# Reading a helical minibinder against an isochorismatase-like domain

The target is an isochorismatase-like domain-containing protein from Bacteria.

Target sequence: MLSQETNTNMKNKALLIIDIQMFYFPGGSVPLVEPEAAAMNASKILEYARNNNMLVIHIKHDSKAGSDIHSLVSPVEGEKIITKKEANSFNGTDLLDYLKGNNITELIITGMQTHMCVEAATRAAYDLGFKCTVIEDACATRDLKFKDKTIEAMDVHYSTLSALNRTYATIKTTEEFLNKL

Starting binder sequence: MNEYERQIAENPDDPRLLEIAMEIIYRILALRMRGSPADREEAARLRPILEAALARLGPENRAMAEAQMAKYLN

Co-folded model of the target and the binder:
Amino acid sequence: MLSQETNTNMKNKALLIIDIQMFYFPGGSVPLVEPEAAAMNASKILEYARNNNMLVIHIKHDSKAGSDIHSLVSPVEGEKIITKKEANSFNGTDLLDYLKGNNITELIITGMQTHMCVEAATRAAYDLGFKCTVIEDACATRDLKFKDKTIEAMDVHYSTLSALNRTYATIKTTEEFLNKL
Amino acid sequence: MNEYERQIAENPDDPRLLEIAMEIIYRILALRMRGSPADREEAARLRPILEAALARLGPENRAMAEAQMAKYLN
Repeated sequence: MLSQETNTNMKNKALLIIDIQMFYFPGGSVPLVEPEAAAMNASKILEYARNNNMLVIHIKHDSKAGSDIHSLVSPVEGEKIITKKEANSFNGTDLLDYLKGNNITELIITGMQTHMCVEAATRAAYDLGFKCTVIEDACATRDLKFKDKTIEAMDVHYSTLSALNRTYATIKTTEEFLNKL
Repeated sequence: MNEYERQIAENPDDPRLLEIAMEIIYRILALRMRGSPADREEAARLRPILEAALARLGPENRAMAEAQMAKYLN
């Protein structure tokens, strides 16, 4: 059987859950488009990670209101929580030291916002030598405005993922990841 | 006393009460997704606490919370 090989494969991988916090949900200060769907998918990835002994890291953006991590991805004892003040999860935090100390070479990335903290962490992780997989339907964002243009959330989301694809990360759905495609 | 009951008893203003109601909705959702007998029992225990919060919300925030409840908890 492959149980020892499976455990070894997971020892080099970490799940990074970025900023799935109450301020991005209805009633919060920065409501996203369909954040619950993304959080439910992140919850499935989290359950997979726990069941396979994959390292789990919760990134929490320092916020005065709505700062609680969403119940769908509540941390448990033994899981690392890192608070950040910048979009890049590595800036001003112990994330890199923690990943290296645990011999991590691969990141599975979920979270919010697709175009901001997810994008920033993915690029930074790639530049630092990590192999990245972004779970597209476990990320969410919102409509953006630039001058007189409104860019719809779906376009923000997929434009960001398209830019990350191949160069910085492999992009998978929750189903593709869980079925090991 | 459940922690949510304590928070509601502190007589929060309407925005804070909405936050509490939404937290309960998402807690129930998380419990139902896990689905153990203990999780289902806890979800059922939280339901009347949620209803008490909803009953006190102003109409706009109540409508928002009820829409999320209908979408995810029905």

Every structure and every binding outcome described here comes from computation, not from an experiment.

## Where the binder meets the P26 loop and M40

How does M64→W on the binder look for binding?

Poor: predicted binding deteriorates badly against the baseline, which at this point is the starting design. M64 sits on helix 4 of the binder and rests against P26 and G27, in a loop of the target. With W64 the model finds no placement it can trust, so there are no new contacts to read. A likely reason is size, since the indole ring is much bulkier than the slim methionine chain it replaces. M64 stays.

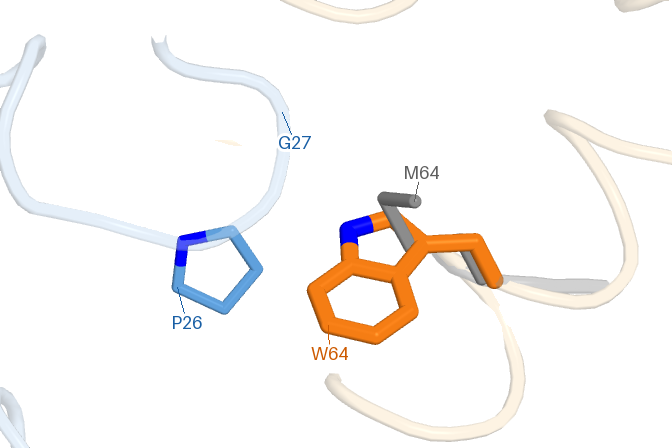
M64→W on the binder, old side chain gray and new one orange, laid onto the earlier design's pose, with target residues P26 and G27 in blue. The close-ups each come from a single predicted structure, whose polar contacts are dashed; some don't hold up in repeat predictions, and the text doesn't count them.

Is the M22→W variant, on helix 2 of the binder, predicted to be the better binder here?

No, it is predicted to be far worse, and the baseline is unchanged. The binder's M22 only grazes two target residues, P26 and the target's own M22. The tryptophan version again gives no dependable docking. The added bulk may be hard to fit, but contacts this light do not settle the matter.

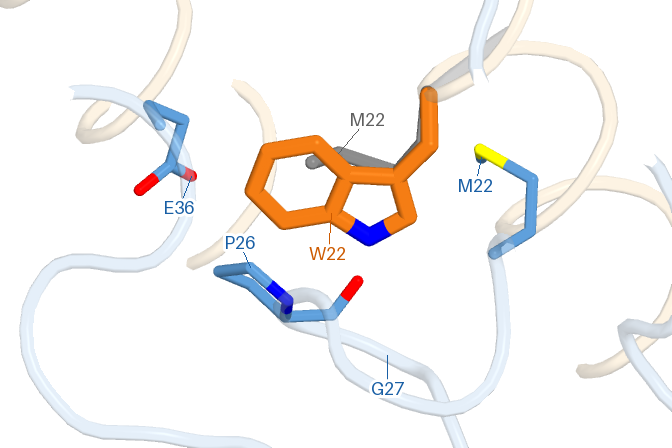
M22→W on the binder, laid onto the earlier design's pose, with target residues M22, P26, G27 and E36.

What's the binding outcome of Y72→P, near the end of the binder's helix 4?

A large reduction, by prediction. In the baseline, Y72 hydrogen-bonds to the target's E36 and lies against both E36 and M40, so one side chain does polar and greasy work together. Proline has no hydroxyl and no aromatic ring, and it fits poorly inside a helix. The model no longer places the binder reliably, and losing the tyrosine's hydrogen bond to E36 is probably part of the reason. The tyrosine is kept.

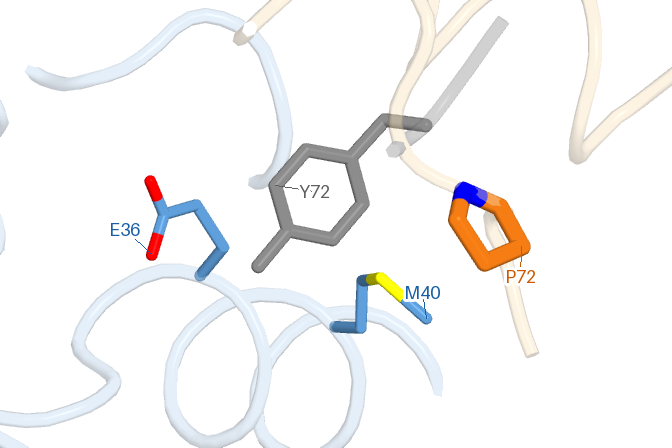
Y72→P on the binder, with target residues E36 and M40.

If you can, please tell me: with the M33→T variant, does the binder become less sticky toward the target?

Yes, much less sticky, according to the model. M33 is on helix 2 of the binder and packs on M40, a greasy residue on a target helix. Threonine is shorter and carries a polar hydroxyl, so it probably offers M40 too little nonpolar surface. No trustworthy pose emerges, and M33 remains in the baseline.

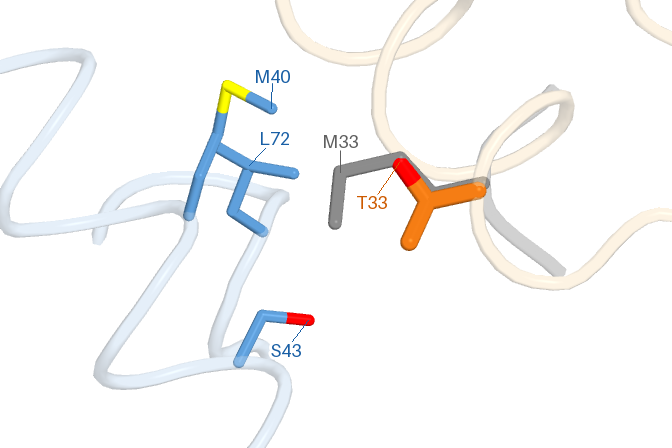
M33→T on the binder, with target residues M40, S43 and L72.

## Along helix 2, and back to Y72

Could you kindly advise me whether R27→K weakens or strengthens the grip of this binder on the target?

Neither: the predicted grip is essentially unchanged. R27, on helix 2 of the binder, just brushes S71 in a target loop, while K27 rests on S71 a little more fully. Both side chains are long and positively charged, which plausibly explains why the swap matters so little. With no predicted gain, the baseline keeps its arginine.

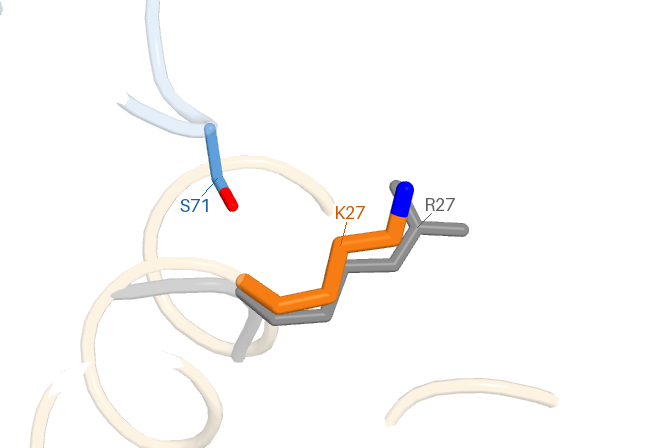
R27→K on the binder, with target residue S71.

I need a binder at least as good as the baseline. Does the L18→A variant clear that bar?

No, it is predicted to fall far short. That is a striking result for a residue near the start of helix 2 that only skims G27 of the target. With A18 the binder has no dependable position on the target at all. So slight a contact does not explain so large a loss. L18 may matter more inside the binder, where a leucine can help hold helices together, but that is only an inference. The leucine stays.

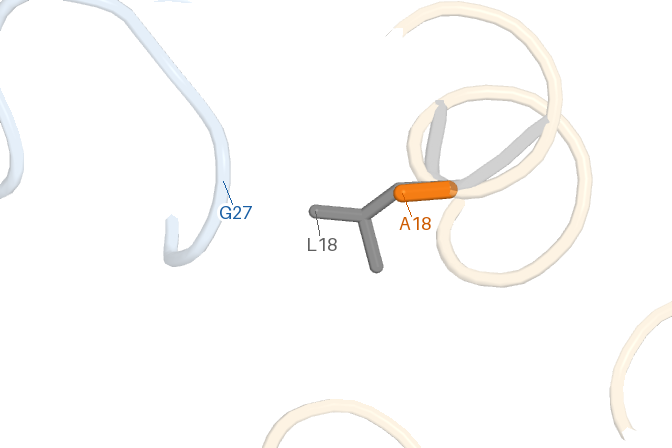
L18→A on the binder, laid onto the earlier design's pose, with target residue G27.

How does Y72→M look for binding, now that the replacement is a side chain at home in a helix?

Poor again, with a large predicted loss. Methionine is flexible and greasy, so it could in principle still cover the target's M40. What it cannot do is replace the tyrosine's hydroxyl, which hydrogen-bonds to E36. The model finds no convincing pose, just as with proline. Since methionine does not disrupt a helix, helix breaking alone cannot account for both failures, and the lost bond to E36 fits each of them. Y72 stays.

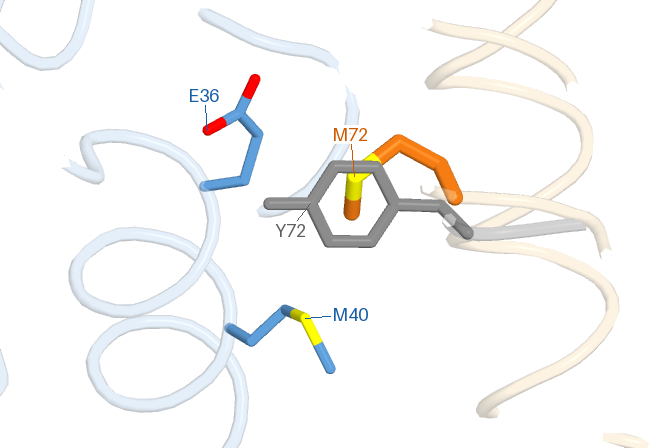
Y72→M on the binder, with target residues E36 and M40.

Is the M22→L variant predicted to be the better binder here?

No, it is predicted to be much worse. Leucine is nonpolar like methionine and close to it in size, so this is a gentle mutation on paper. The baseline's M22 has only light contact with the target's M22 and P26, yet the leucine variant yields no reliable pose. Excess bulk therefore cannot be the whole story at this position, and the contacts do not explain the result. The binder's methionine is retained.

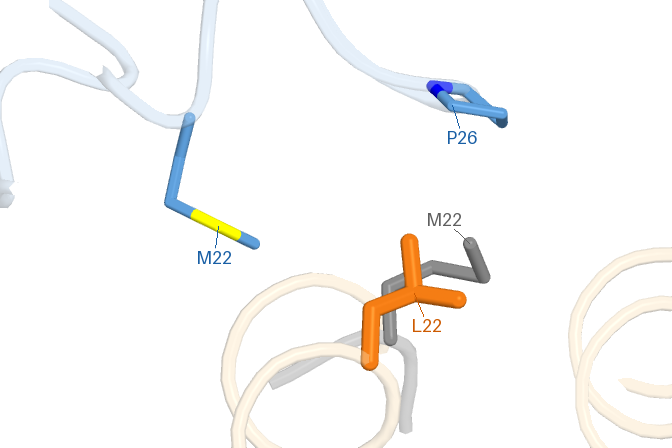
M22→L on the binder, with target residues M22 and P26.

What's the binding outcome of A30→F, in the middle of helix 2?

A severe reduction, as modelled. A30 is a small residue that sits against L72 in a target loop. Phenylalanine is also nonpolar, so greasiness is not what changes; size is. The large ring probably has no room where helix 2 lies close to the target, and the model cannot settle the binder. The alanine is kept.

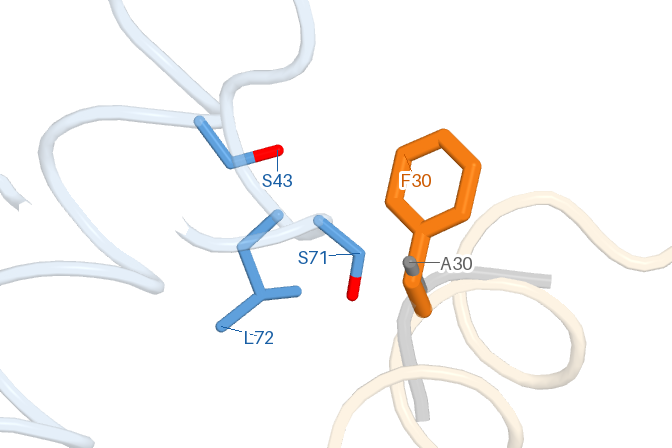
A30→F on the binder, with target residues S43, S71 and L72.

## Facing the loop from D68 to S71

If you can, please tell me: with the E23→Q variant, does the binder become less sticky toward the target?

No, it is predicted to become stickier, by a plain margin. E23, on helix 2 of the binder, holds a negative charge close to the target's D68, which is negative too. Q23 is neutral. Its side chain hydrogen-bonds to the backbone of I69 and S71 and to S71 itself, its own backbone also bonds to S71, and it packs on the target's M22. Elsewhere, the binder's R16 forms a salt bridge with D68, while Q68 of the binder gives up its hydrogen bond to E36. Removing a like-charge clash and gaining hydrogen bonds is the likely reason. Q23 is carried forward into the baseline.

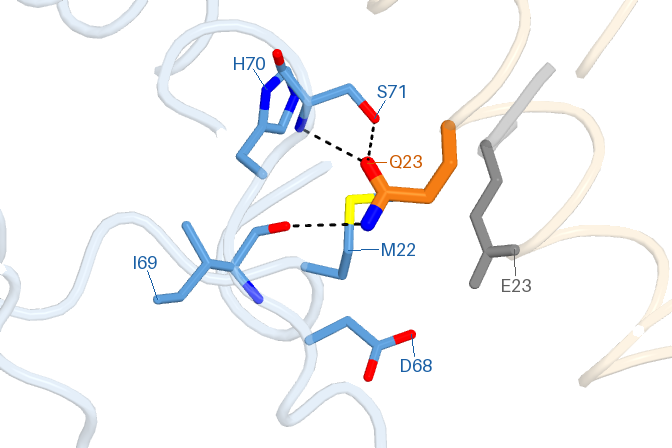
E23→Q on the binder, with target residues M22, D68, I69, H70 and S71.

Could you kindly advise me whether Y26→S weakens or strengthens the grip of this binder on the target?

It weakens it, by prediction, though the binder still docks. In the baseline, Y26 on helix 2 hydrogen-bonds to the target's E36 and packs on E36 and H70. S26 reaches the target's M22 and H70 and hydrogen-bonds to S71, but it loses E36 altogether. The salt bridge between the binder's R16 and D68 goes as well, although Q23 picks up a hydrogen bond to D68. Serine is probably too small to replace the tyrosine's broad surface and its link to E36. Y26 stays.

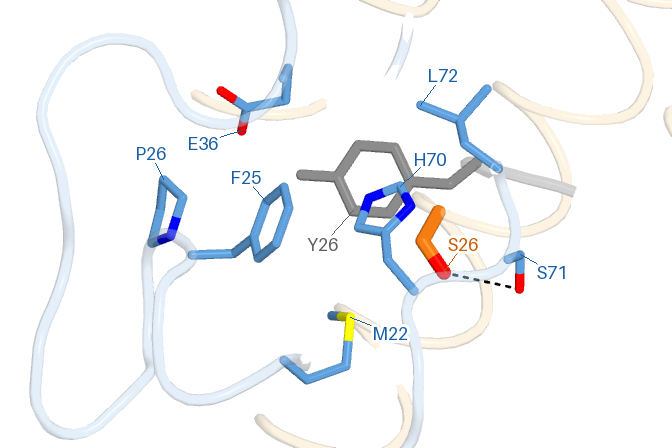
Y26→S on the binder, with target residues M22, F25, P26, E36, H70, S71 and L72.

## From M40 out to E47

I need a binder at least as good as the baseline. Does the L29→R variant clear that bar?

No, it is predicted to miss by a wide margin. L29 lies on helix 2 of the binder, against M40 and L72 of the target, both nonpolar. Arginine brings a long, charged side chain to that greasy patch, and neither neighbour can pair with the charge. That mismatch is the probable cause, and the model finds no firm placement. The leucine remains.

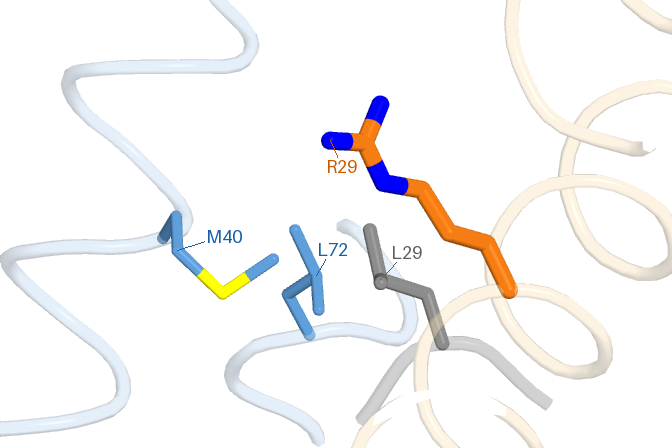
L29→R on the binder, with target residues M40 and L72.

How does S36→R look for binding, in the loop that follows helix 2?

Promising: predicted binding improves plainly. S36 makes no lasting contact with the target, so there is little to lose there. R36 forms a salt bridge with E47, an acidic residue on a target helix. Opposite charges meeting at the rim of the interface are a reasonable explanation for the gain. R36 joins Q23 in the baseline.

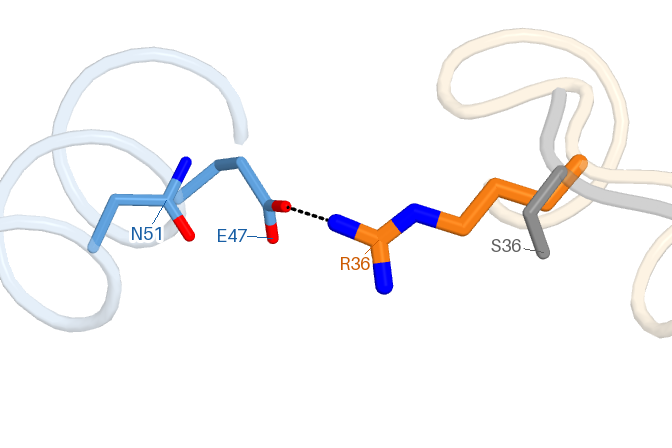
S36→R on the binder, with target residues E47 and N51.

## Helix 4 against the G27 loop

Is the M64→W variant predicted to be the better binder here, now that the baseline carries Q23 and R36?

No, it is predicted to be far worse, as it was in the starting design. M64 packs on the target's G27 in this baseline, and W64 once more leaves the model without a believable pose. The two earlier gains do not make the larger side chain acceptable. Its bulk remains the simplest explanation, and M64 is kept.

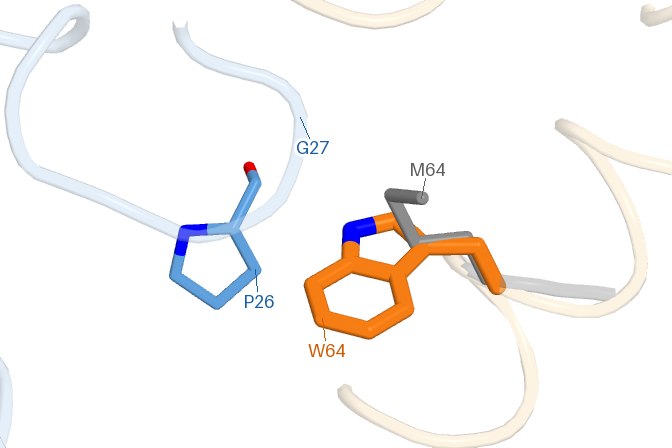
M64→W on the binder, laid onto the earlier design's pose, with target residues P26 and G27.

What's the binding outcome of M64→Q, which is much closer to methionine in size?

Another large reduction, by prediction. This time there is a pose to examine. Q64 only grazes P26 and G27, and the binder's Q68 no longer packs on P26. Y26 shifts too, gaining L72 and losing the target's M22. Glutamine is about as long as methionine but polar, so its amide is probably a poor match for a contact that rests on nonpolar packing. M64 stays in the baseline.

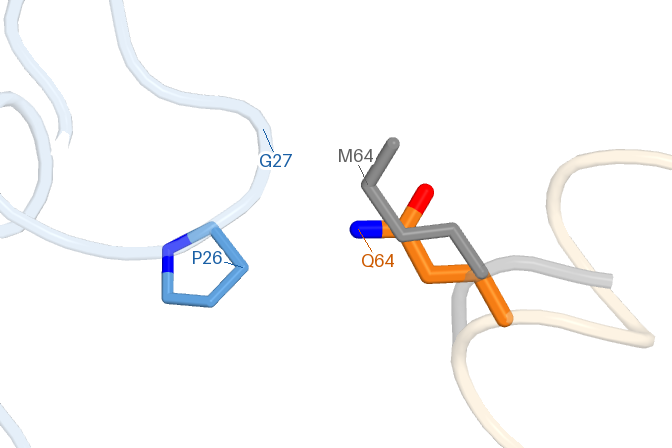
M64→Q on the binder, with target residues P26 and G27.

## Helix 1, and Y26 once more

If you can, please tell me: with the Y4→V variant, does the binder become less sticky toward the target?

No, the model expects it to be stickier, by a plain margin. Y4, on helix 1 of the binder, barely meets the target's S71, and V4 does not reach the target at all. Elsewhere, Q23 now also packs on H70, while the salt bridge between the binder's R16 and D68 disappears. These changes do not clearly explain the improvement. Valine may simply suit the binder's own structure better, but that is a guess. V4 is carried forward with Q23 and R36.

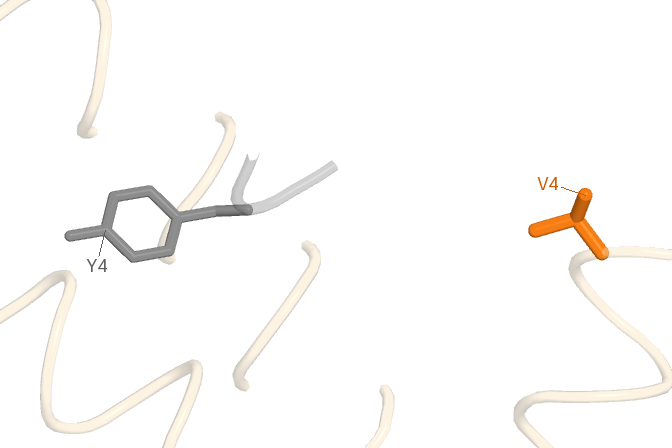
Y4→V on the binder, with the old binder laid onto the new pose and no target residue close enough to be drawn.

Could you kindly advise me whether Q7→R, also on helix 1, weakens or strengthens the grip of this binder on the target?

Neither; predicted binding is about the same. Q7 has no steady contact with the target, and R7 has none either. The added positive charge finds no partner across the interface, which fits the flat result. The baseline keeps its glutamine.

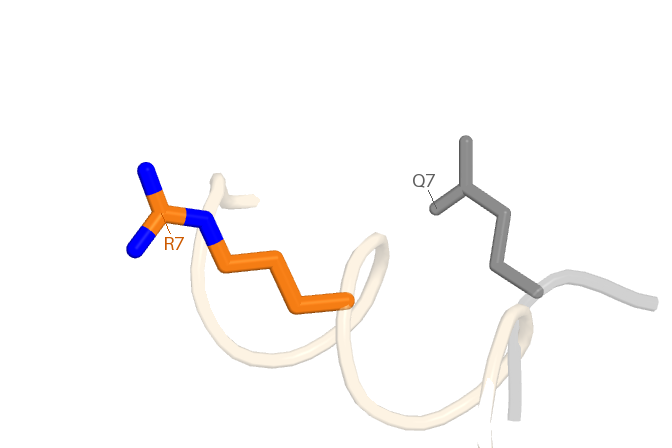
Q7→R on the binder, with the old binder laid onto the new pose and no target residue close enough to be drawn.

I need a binder at least as good as the baseline. Does the Y26→W variant clear that bar?

No, it is predicted to fall far short, even though tryptophan is aromatic too. Y26 packs on the target's M22, E36 and H70 and hydrogen-bonds to E36. W26 still packs on E36 and H70, adds S71 and L72, and hydrogen-bonds to H70, but its bond to E36 is gone. The binder's M22 also loses its contact with P26. The lost E36 bond is a likely factor, as it was with serine. Y26 stays.

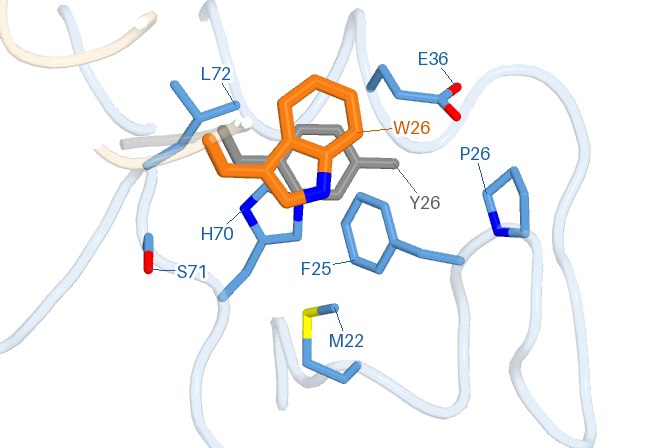
Y26→W on the binder, with target residues M22, F25, P26, E36, H70, S71 and L72.

## The interface as a whole

Which design comes out best?

The one carrying E23→Q, S36→R and Y4→V together, which is predicted to bind far better than the starting design.

Final binder sequence: MNEVERQIAENPDDPRLLEIAMQIIYRILALRMRGRPADREEAARLRPILEAALARLGPENRAMAEAQMAKYLN

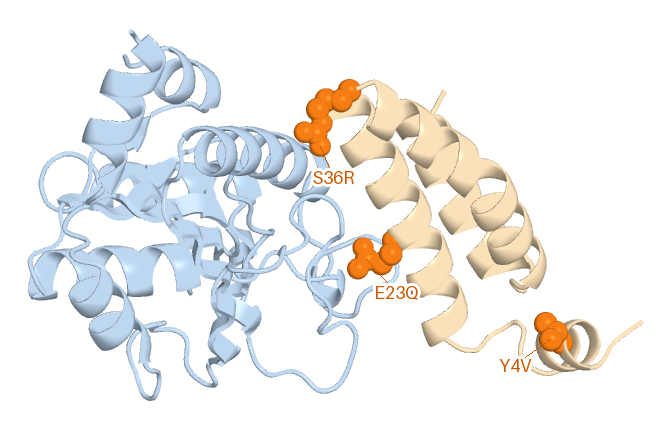
The whole final complex, target in pale blue and binder in pale orange, with the side chains that differ from the start as orange spheres.

What does this target want from a binder?

The predictions favor a helix like the binder's helix 2, with nonpolar side chains facing M40 and L72. Leucine at 29 and methionine at 33 serve there, while arginine and threonine do not. Position 30 needs something small, since phenylalanine is predicted to fail.

E36 appears to want tyrosines. Y26 and Y72 both hydrogen-bond to it, and every replacement tried at either position loses that bond or the pose itself. Position 64, against P26 and G27, favors a slim nonpolar chain: tryptophan is probably too big and glutamine too polar.

Near D68 to S71, a neutral side chain that can hydrogen-bond, such as Q23, is favored over another negative charge. Near E47, positive charge looks helpful. R36 pairs with it when first introduced, although in the final model R34 is the residue that holds that salt bridge.

Some lessons stay open. The binder's M22 and L18 tolerate none of the changes tried, and Y4→V helps, for reasons the contacts do not show. The predictions favor leaving that methionine and leucine alone, and avoiding bulk, lone charges or polar groups where the binder packs on nonpolar residues.